The target, an Arm DNA-binding domain-containing protein from Bacteroidales (possibly just one domain): MSTTVNVVCYKSKVLKNNESPLMIRVCKDWKMKYQSLGISILPKYWDFKANKPTSKCPNKEYTERLIAEKVKVYTDKVIGFKSQEKNLQQLL

The starting antibody Fv: VH: QVQLKQSGPGLVQPSQSLSITCTVSGFSLTKAFIHWVRQSPGKGLEWLGVIDSKGKKRYNTPFTSRLSINKDNSKSQVFFKMNSLQSNDTAIYYCARSESSIFGYFDYWGQGTLVTVSA VL: DILLTQSPVILSVSPGERVSFSCRASQSIIETIHWYQQRTNGSPRLLIKYVYITVSGIPSRFSGSGSGTDFTLSINSVESEDIADYYCQQNQDGPFTFGAGTKLELK

Predicted structure:
């Protein structure tokens, strides 16, 4: 099975600024693993059905670009290690 | 409209093989995963295995030696085969879909196929 | 394997009452708990995915909550069409597992 990657908001964890962390969810070998993207959002500004910021999110376009940048950094590491396969599990 | 339709009920003699065809419509097998789940009084709902959008398979450990899942994308069919059935394999067998980008929950289910293994 | 324990086995309620279904996991689950309804002679039907996300077409009286090992499905005002068995399911770790179910019946 191929590896799949999604961005999710971990609503159950609330940081000091009342935001919840955004996580990259990776499915590999039928197991889900989570890694923080190092950014957070107020849950009211996250669309949990579409897994993206809502239309009411302040600075929505900047936030979407930041998310895409963080995901790209992660997926570039995964793509590089997929060609060698032996390091993929360490990143997950 | 998404639909999964299974071949009809089966009466199977002990030690025989079970074959079920799940015919899908409203989506492509190249963009979805098809899982098999059975439901019995003794063990309830039990996940048996999956065939992914690229044809790769994963079977639940107890069934690895006797389960085979295959598909034909052009016919929109998934084939379930399980060998060496015994009476405790009597159950309703379902095929169920998950999305290829997010898997492991089952958004559409077949109607179920009752399989009875005679004593 | 992650064991899911549902309680109680049977819930008996009157129409209009609020009801809650419990699902307890043998180890912590971040978000991959899903809920299904199964009516007599029917196939399971996905109600809620990822703890709290209602699937399209599911009435707003259904909701989900929980974290860690404790997860809950709620119906805030039970209707007669809600008579069914309810199951939780996890896919955080293979093999994917289901709870044994809770039967909802009307008094």
């Amino acid at each position: 099975m191929s590896t799949t990657v999604n961005v999710v908001c971990y609503k159950s964890k609330v940081l000091k600024n009342n935001e919840s962390p955004l996580m990259i969810r990776v499915c590999k070998d039928w197991k889900m693993k989570y890694q923080s993207l190092g950014i957070s959002i107020l849950p009211k500004y996250w669309d949990f059905k579409a897994n993206k910021p809502t239309s009411k999110c302040p600075n929505k376009e900047y936030t979407e670009r930041l998310i895409a940048e963080k995901v790209k950094v992660y997926t570039d590491k995964v793509i590089g290690f997929k060609s060698q396969e032996k390091n993929l599990q360490q990143l997950l | 409209q998404v639909q999964l339709k299974q071949s009809g009920p089966g009466l199977v003699q002990p030690s025989q093989s079970l074959s079920i065809t799940c015919t899908v419509s409203g989506f492509s097998l190249t963009k979805a995963f098809i899982h098999w789940v059975r439901q019995s009084p003794g063990k309830g709902l039990e996940w048996l295995g999956v065939i992914d959008s690229k044809g790769k398979k994963r079977y639940n450990t107890p069934f690895t030696s006797r389960l085979s899942i295959n598909k034909d994308n052009s016919k929109s069919q998934v084939f379930f085969k399980m060998n060496s059935l015994q009476s405790n394999d009597t159950a309703i067998y379902y095929c169920a879909r998950s999305e290829s980008s997010i898997f492991g929950y089952f958004d559409y289910w077949g109607q179920g196929t009752l399989v009875t293994v005679s004593a | 394997d992650i064991l899911l324990t549902q309680s109680p086995v049977i819930l008996s309620v009157s129409p209009g009452e609020r009801v809650s279904f419990s699902c307890r996991a043998s180890q912590s689950i971040i978000e991959t708990i899903h809920w299904y309804q199964q009516r007599t002679n029917g196939s399971p039907r996905l109600l809620i995915k990822y703890v709290y996300i209602t699937v399209s077409g599911i009435p707003s009286r259904f909701s989900g909550s929980g974290s860690g090992t404790d997860f809950t499905l709620s119906i805030n005002s039970v209707e007669s069409e809600d008579i069914a068995d309810y199951y939780c399911q996890q896919n955080q770790d293979g093999p994917f597992t289901f709870g044994a179910g809770t039967k909802l019946e009307l008094k």

The site spans target strand residues T4, N6, C9, R25, C27, K31, M32 and Y34, and loop residues M1, S2, Y10, K11, S12, D29, W30, F48 and K49. Antibody residues carry H: (heavy) or L: (light) and are numbered sequentially along each chain; unprefixed residues are the target's. All structures and effects here come from a model's predictions, not from measurement. Each candidate is built on the best design so far.

In CDR-L2, L:I53 rests against target F48 and K49. What does L:I53F do?

It is predicted to be neutral and is not kept. The ring touches F48 but not K49, and heavy-chain contacts with M1 disappear. Extra bulk seems to add nothing here.

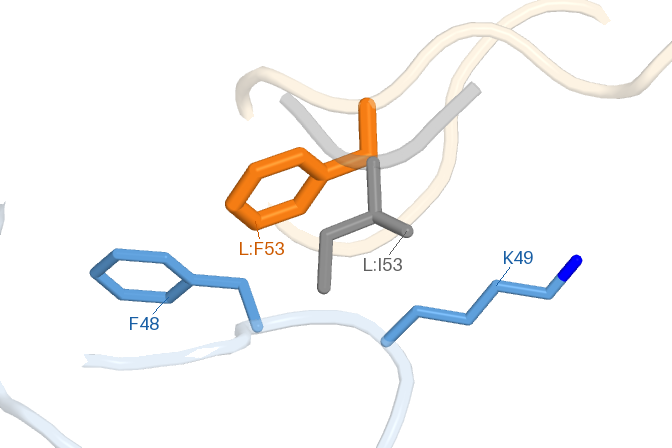
L:I53F beside F48 and K49, with the old side chain gray, the new one orange and target residues blue. These views use one predicted model apiece and draw its polar contacts as dashes; the text goes by what most predictions agree on, which may be fewer bonds.

L:T32, in CDR-L1, lies against M32. How does L:T32I fare?

By the model, this candidate is far less likely to bind. No reliable structure emerges to explain why, though the position may need a polar group, which isoleucine lacks.

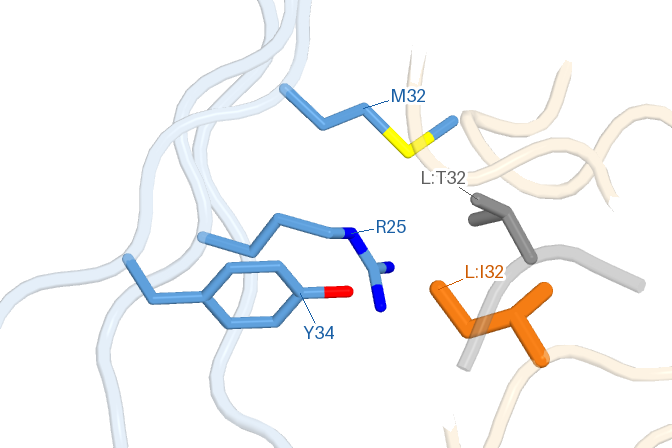
L:T32I near target R25, M32 and Y34.

L:G94, in CDR-L3, only grazes W30. What follows from L:G94K?

The prediction is strongly deleterious, and the antibody cannot be placed with confidence. A long, positive side chain may crowd the loop or repel nearby K31.

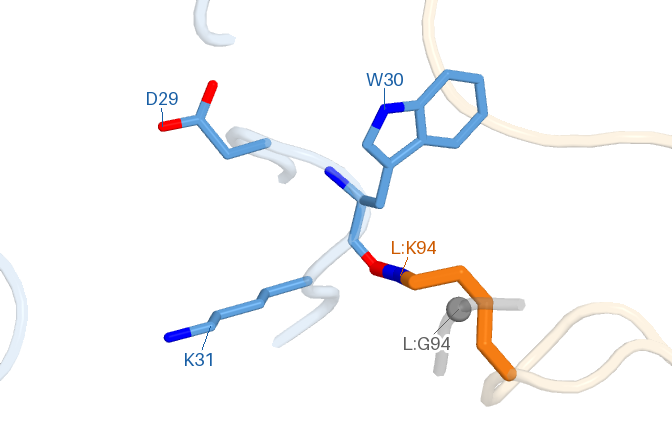
L:G94K near target D29, W30 and K31.

L:Y50 hydrogen-bonds to R25, L:Y52 touches K11, L:D93 forms a salt bridge with K31, and L:F96 meets W30. What about L:Y50F/L:Y52T/L:D93R/L:F96K?

Binding becomes far less likely in the model, with no dependable arrangement. Removing the hydroxyl at R25 and facing K31 with a positive charge are plausible costs, but no edit is isolated.

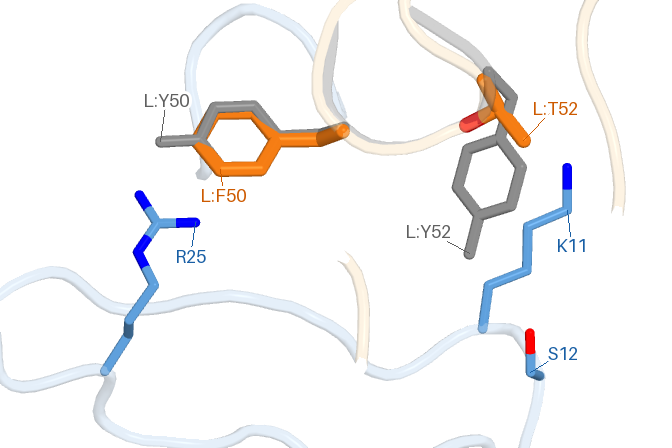
L:Y50F/L:Y52T overlaid on the earlier design's pose, near target K11, S12 and R25.

Does L:F96Y, adding a hydroxyl to the ring against W30, matter?

The edit is predicted to be neutral and is set aside. Tyrosine only brushes W30, suggesting that close packing from this position is dispensable.

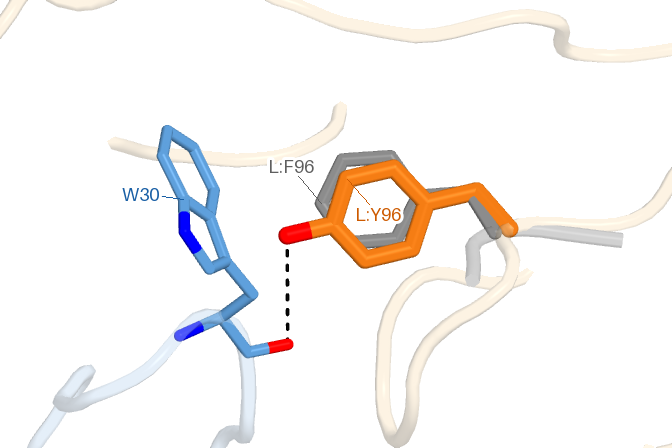
L:F96Y beside target W30.

What if L:I53W replaces the isoleucine against F48 and K49?

The modelled chance of binding is about the same, so isoleucine stays. Tryptophan keeps F48 and trades K49 for K11, while L:Y50 loses its packing against R25. Gains and losses may cancel.

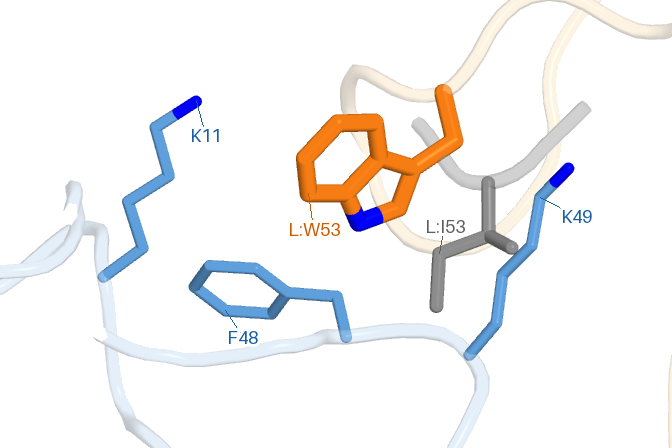
L:I53W among target K11, F48 and K49.

L:Y52 leans on K11, and L:N91 in CDR-L3 scarcely reaches M32. How does L:Y52L/L:N91D turn out?

The pair is predicted to be highly deleterious and yields no trustworthy complex. Burying a charge near the greasy M32 could be costly, as could losing the ring beside K11.

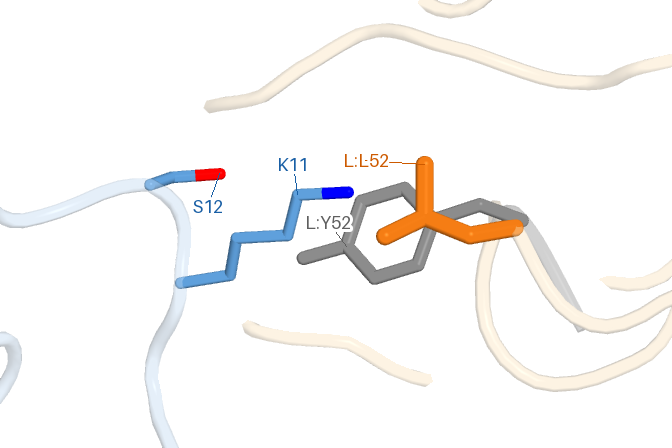
L:Y52L overlaid on the earlier design's pose, near target K11 and S12.

In CDR-H2, H:D52 sits against M1. What is the effect of H:D52Y?

The model finds this candidate much less likely to bind and cannot settle its position. Tyrosine may be too large for the space by the target's N-terminus.

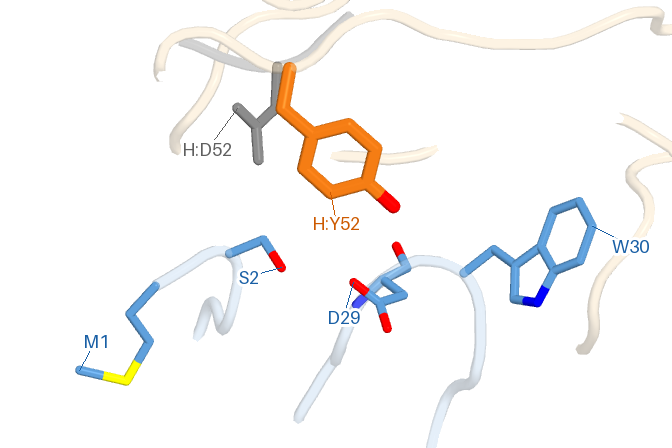
H:D52Y near target M1, S2, D29 and W30.

H:I102, in CDR-H3, makes only glancing contact with N6 and R25. What comes of H:I102D?

It is predicted to be strongly beneficial, giving a new best design so far. Aspartate takes over the salt bridge to R25 from L:E31, which also gives up its hydrogen bond to Y34 and settles against Y10. H:F103 gains contact with T4, and L:Q92 adds a hydrogen bond to the M32 backbone. An acid probably suits this polar, positive patch better than an underused hydrophobic group.

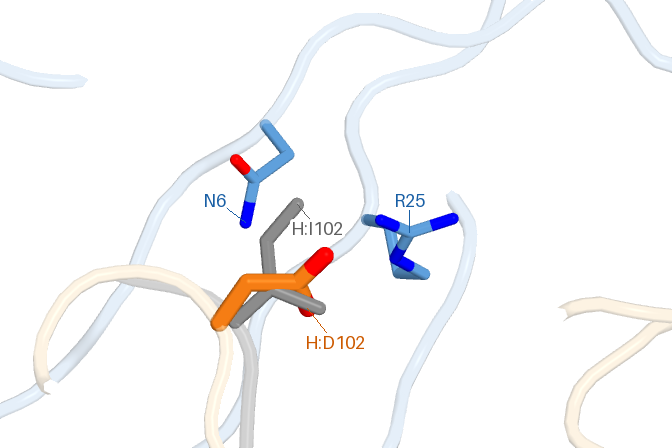
H:I102D beside target N6 and R25.

With H:D102 in place, what happens when L:F96E replaces the ring touching W30?

This candidate is less likely to bind, by the model, and is dropped. Glutamate finds no lasting partner, and the salt bridge from L:D93 to K31 breaks, although L:E31 regains its bonds to R25 and Y34. Negative charge may be unwelcome beside W30 and the acidic D29.

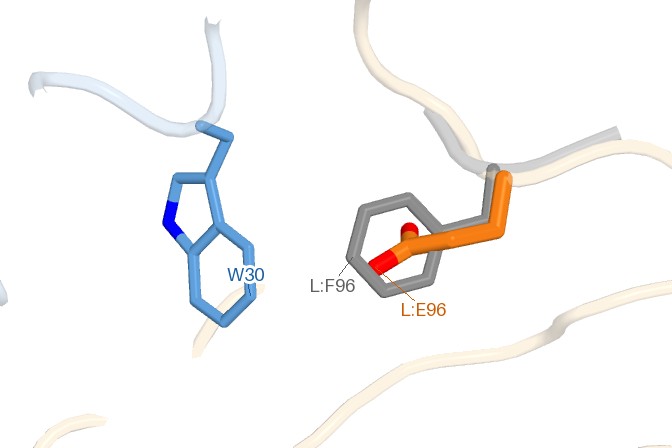
L:F96E beside target W30.

L:T32 contacts M32, while L:Y52 now touches both K11 and F48. How does L:T32D/L:Y52H compare?

The pair is predicted to be beneficial, and both edits carry forward. L:D32 keeps M32 and adds packing and a hydrogen bond with Y34, while histidine preserves the tyrosine's contacts. The backbone of framework residue L:G66 bonds to S12, though H:D102 loses its salt bridge. The link to Y34 may explain the gain, but neither edit is tested alone.

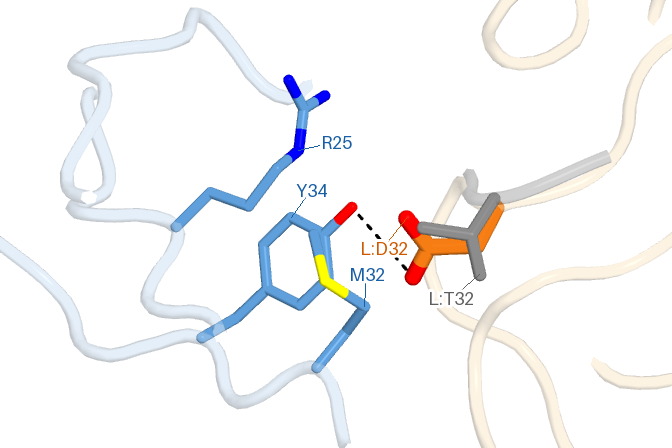
L:T32D near target R25, M32 and Y34.

H:F33 in CDR-H1 now meets W30, and H:F103 touches T4, C27 and W30. L:T54 skims K49, and L:G94 bonds to W30 backbone to backbone. What does H:F33H/H:F103P/L:T54L/L:G94A do?

The model makes binding more likely, and this becomes the best design so far. H:H33 and L:A94 preserve their contacts with W30, H:P103 lies against M1 and C27, and the L:L54 backbone hydrogen-bonds to K49. Elsewhere, H:H35 reaches W30, H:R58 bonds to the D29 backbone, and H:D102 recovers its salt bridge. Proline and alanine may steady their loops, though the credit belongs to the whole set.

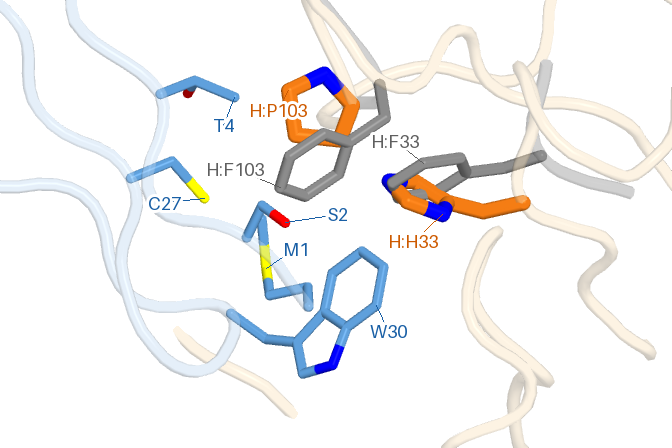
H:F103P/H:F33H near target M1, S2, T4, C27 and W30.

H:D52 hydrogen-bonds to the M1 backbone, H:D102 and L:Y50 engage R25, and L:D32 contacts M32 and Y34. Where does H:D52E/H:D102Y/L:D32Q/L:Y50K lead?

The combination is predicted to be severely deleterious. H:E52 adds a hydrogen bond to W30 and L:Q32 keeps one to Y34, but H:Y102 offers R25 a hydrogen bond and packing instead of a salt bridge, and L:K50 leaves R25. Removing acids and adding lysine around this arginine probably hurts, even though L:E31 now pairs with it.

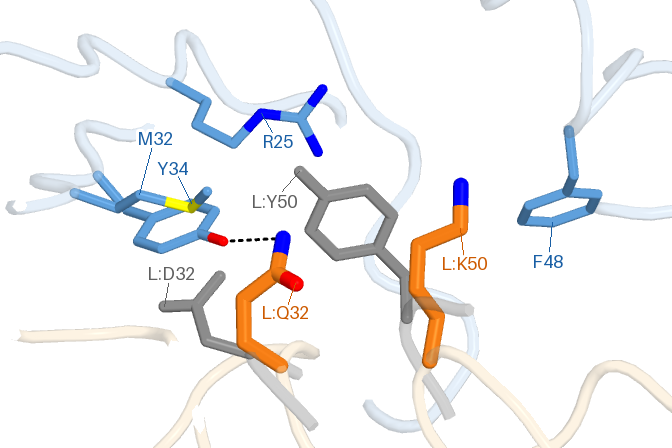
L:D32Q/L:Y50K near target R25, M32, Y34 and F48.

H:K54 in CDR-H2 hydrogen-bonds to S2, whereas H:E99 in CDR-H3 has no stable target partner. Does H:K54S/H:E99T change anything?

The predicted effect is neutral, and the edits are not kept. Neither new residue holds onto the target, so the bond to S2 appears to contribute little.

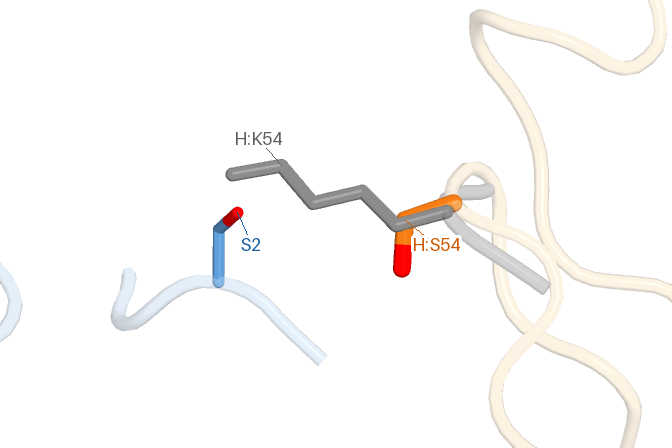
H:K54S beside target S2.

H:D52 bonds to M1, H:R58 contacts D29 and W30, H:S101 grazes T4 and N6, and L:E31 touches Y10 and hydrogen-bonds to S12. What results from H:D52E/H:R58K/H:S101G/L:E31W?

By the model, the candidate is far less likely to bind. Yet L:W31 spreads across V8, C9, Y34 and F48, H:K58 forms a salt bridge with D29, and H:E52 bonds to W30, while H:G101 remains marginal. The contacts do not readily explain the drop, although lost hydrogen bonds to S12 and the M1 backbone may contribute.

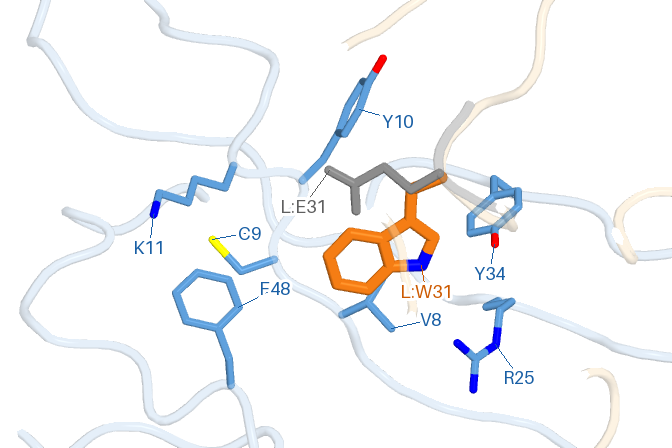
L:E31W among target V8, C9, Y10, K11, R25, Y34 and F48.

L:F96 still rests on W30. How does L:F96R fare?

It is predicted to be neutral, so phenylalanine stays. Arginine also lies against W30, while L:A94 loses its backbone bond and L:E31 replaces H:D102 as the salt-bridge partner of R25. Arginine's flat, positive end can suit an aromatic face, which may be why it is tolerated where glutamate is not.

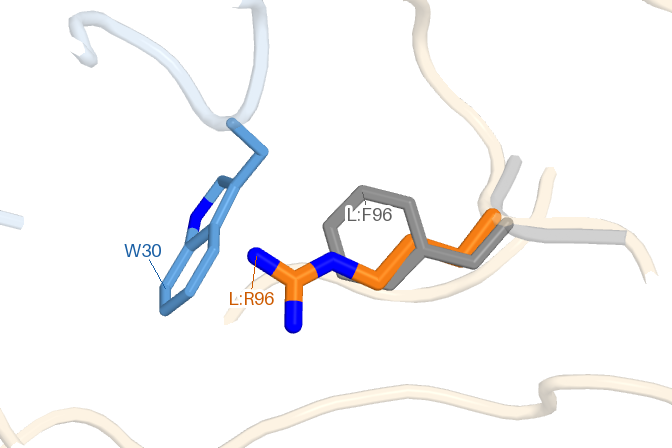
L:F96R beside target W30.

The best design overall carries H:F33H/H:I102D/H:F103P and L:T32D/L:Y52H/L:T54L/L:G94A. Its interface is confidently modelled, and it is predicted to be far more likely to bind than the start.

Its sequence: VH: QVQLKQSGPGLVQPSQSLSITCTVSGFSLTKAHIHWVRQSPGKGLEWLGVIDSKGKKRYNTPFTSRLSINKDNSKSQVFFKMNSLQSNDTAIYYCARSESSDPGYFDYWGQGTLVTVSA VL: DILLTQSPVILSVSPGERVSFSCRASQSIIEDIHWYQQRTNGSPRLLIKYVHILVSGIPSRFSGSGSGTDFTLSINSVESEDIADYYCQQNQDAPFTFGAGTKLELK

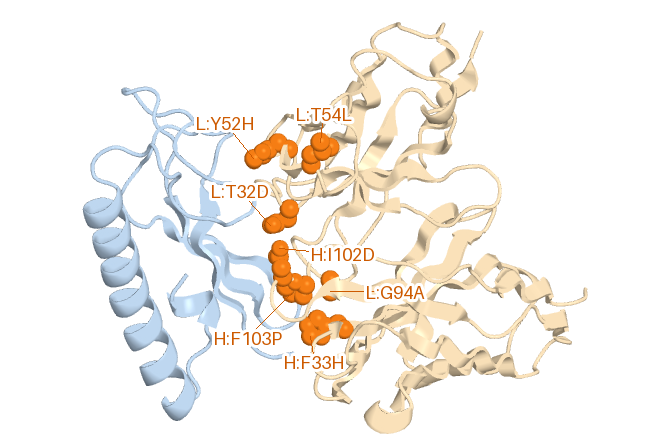
The final complex, with the target pale blue, the antibody pale orange and side chains that differ from the start as orange spheres.

The predictions favor an acid near target R25, most clearly aspartate at H:102, with L:Y50 lying alongside the arginine. They favor surrounding W30 with H:H33, H:H35, H:V50, H:R58 and L:F96, while CDR-L3 makes backbone bonds to W30 and M32 and pairs L:D93 with K31. Short polar side chains suit L:32, by M32 and Y34, and H:52, by M1. Histidine at H:33 and L:52, proline at H:103, leucine at L:54 and alanine at L:94 have support only in combination.

The model tolerates larger rings at L:53 and tyrosine or arginine at L:96, without rewarding them. It disfavors isoleucine at L:32, lysine at L:94, tyrosine at H:52 and glutamate at L:96, as well as a set of edits that makes the surface facing R25 more positive.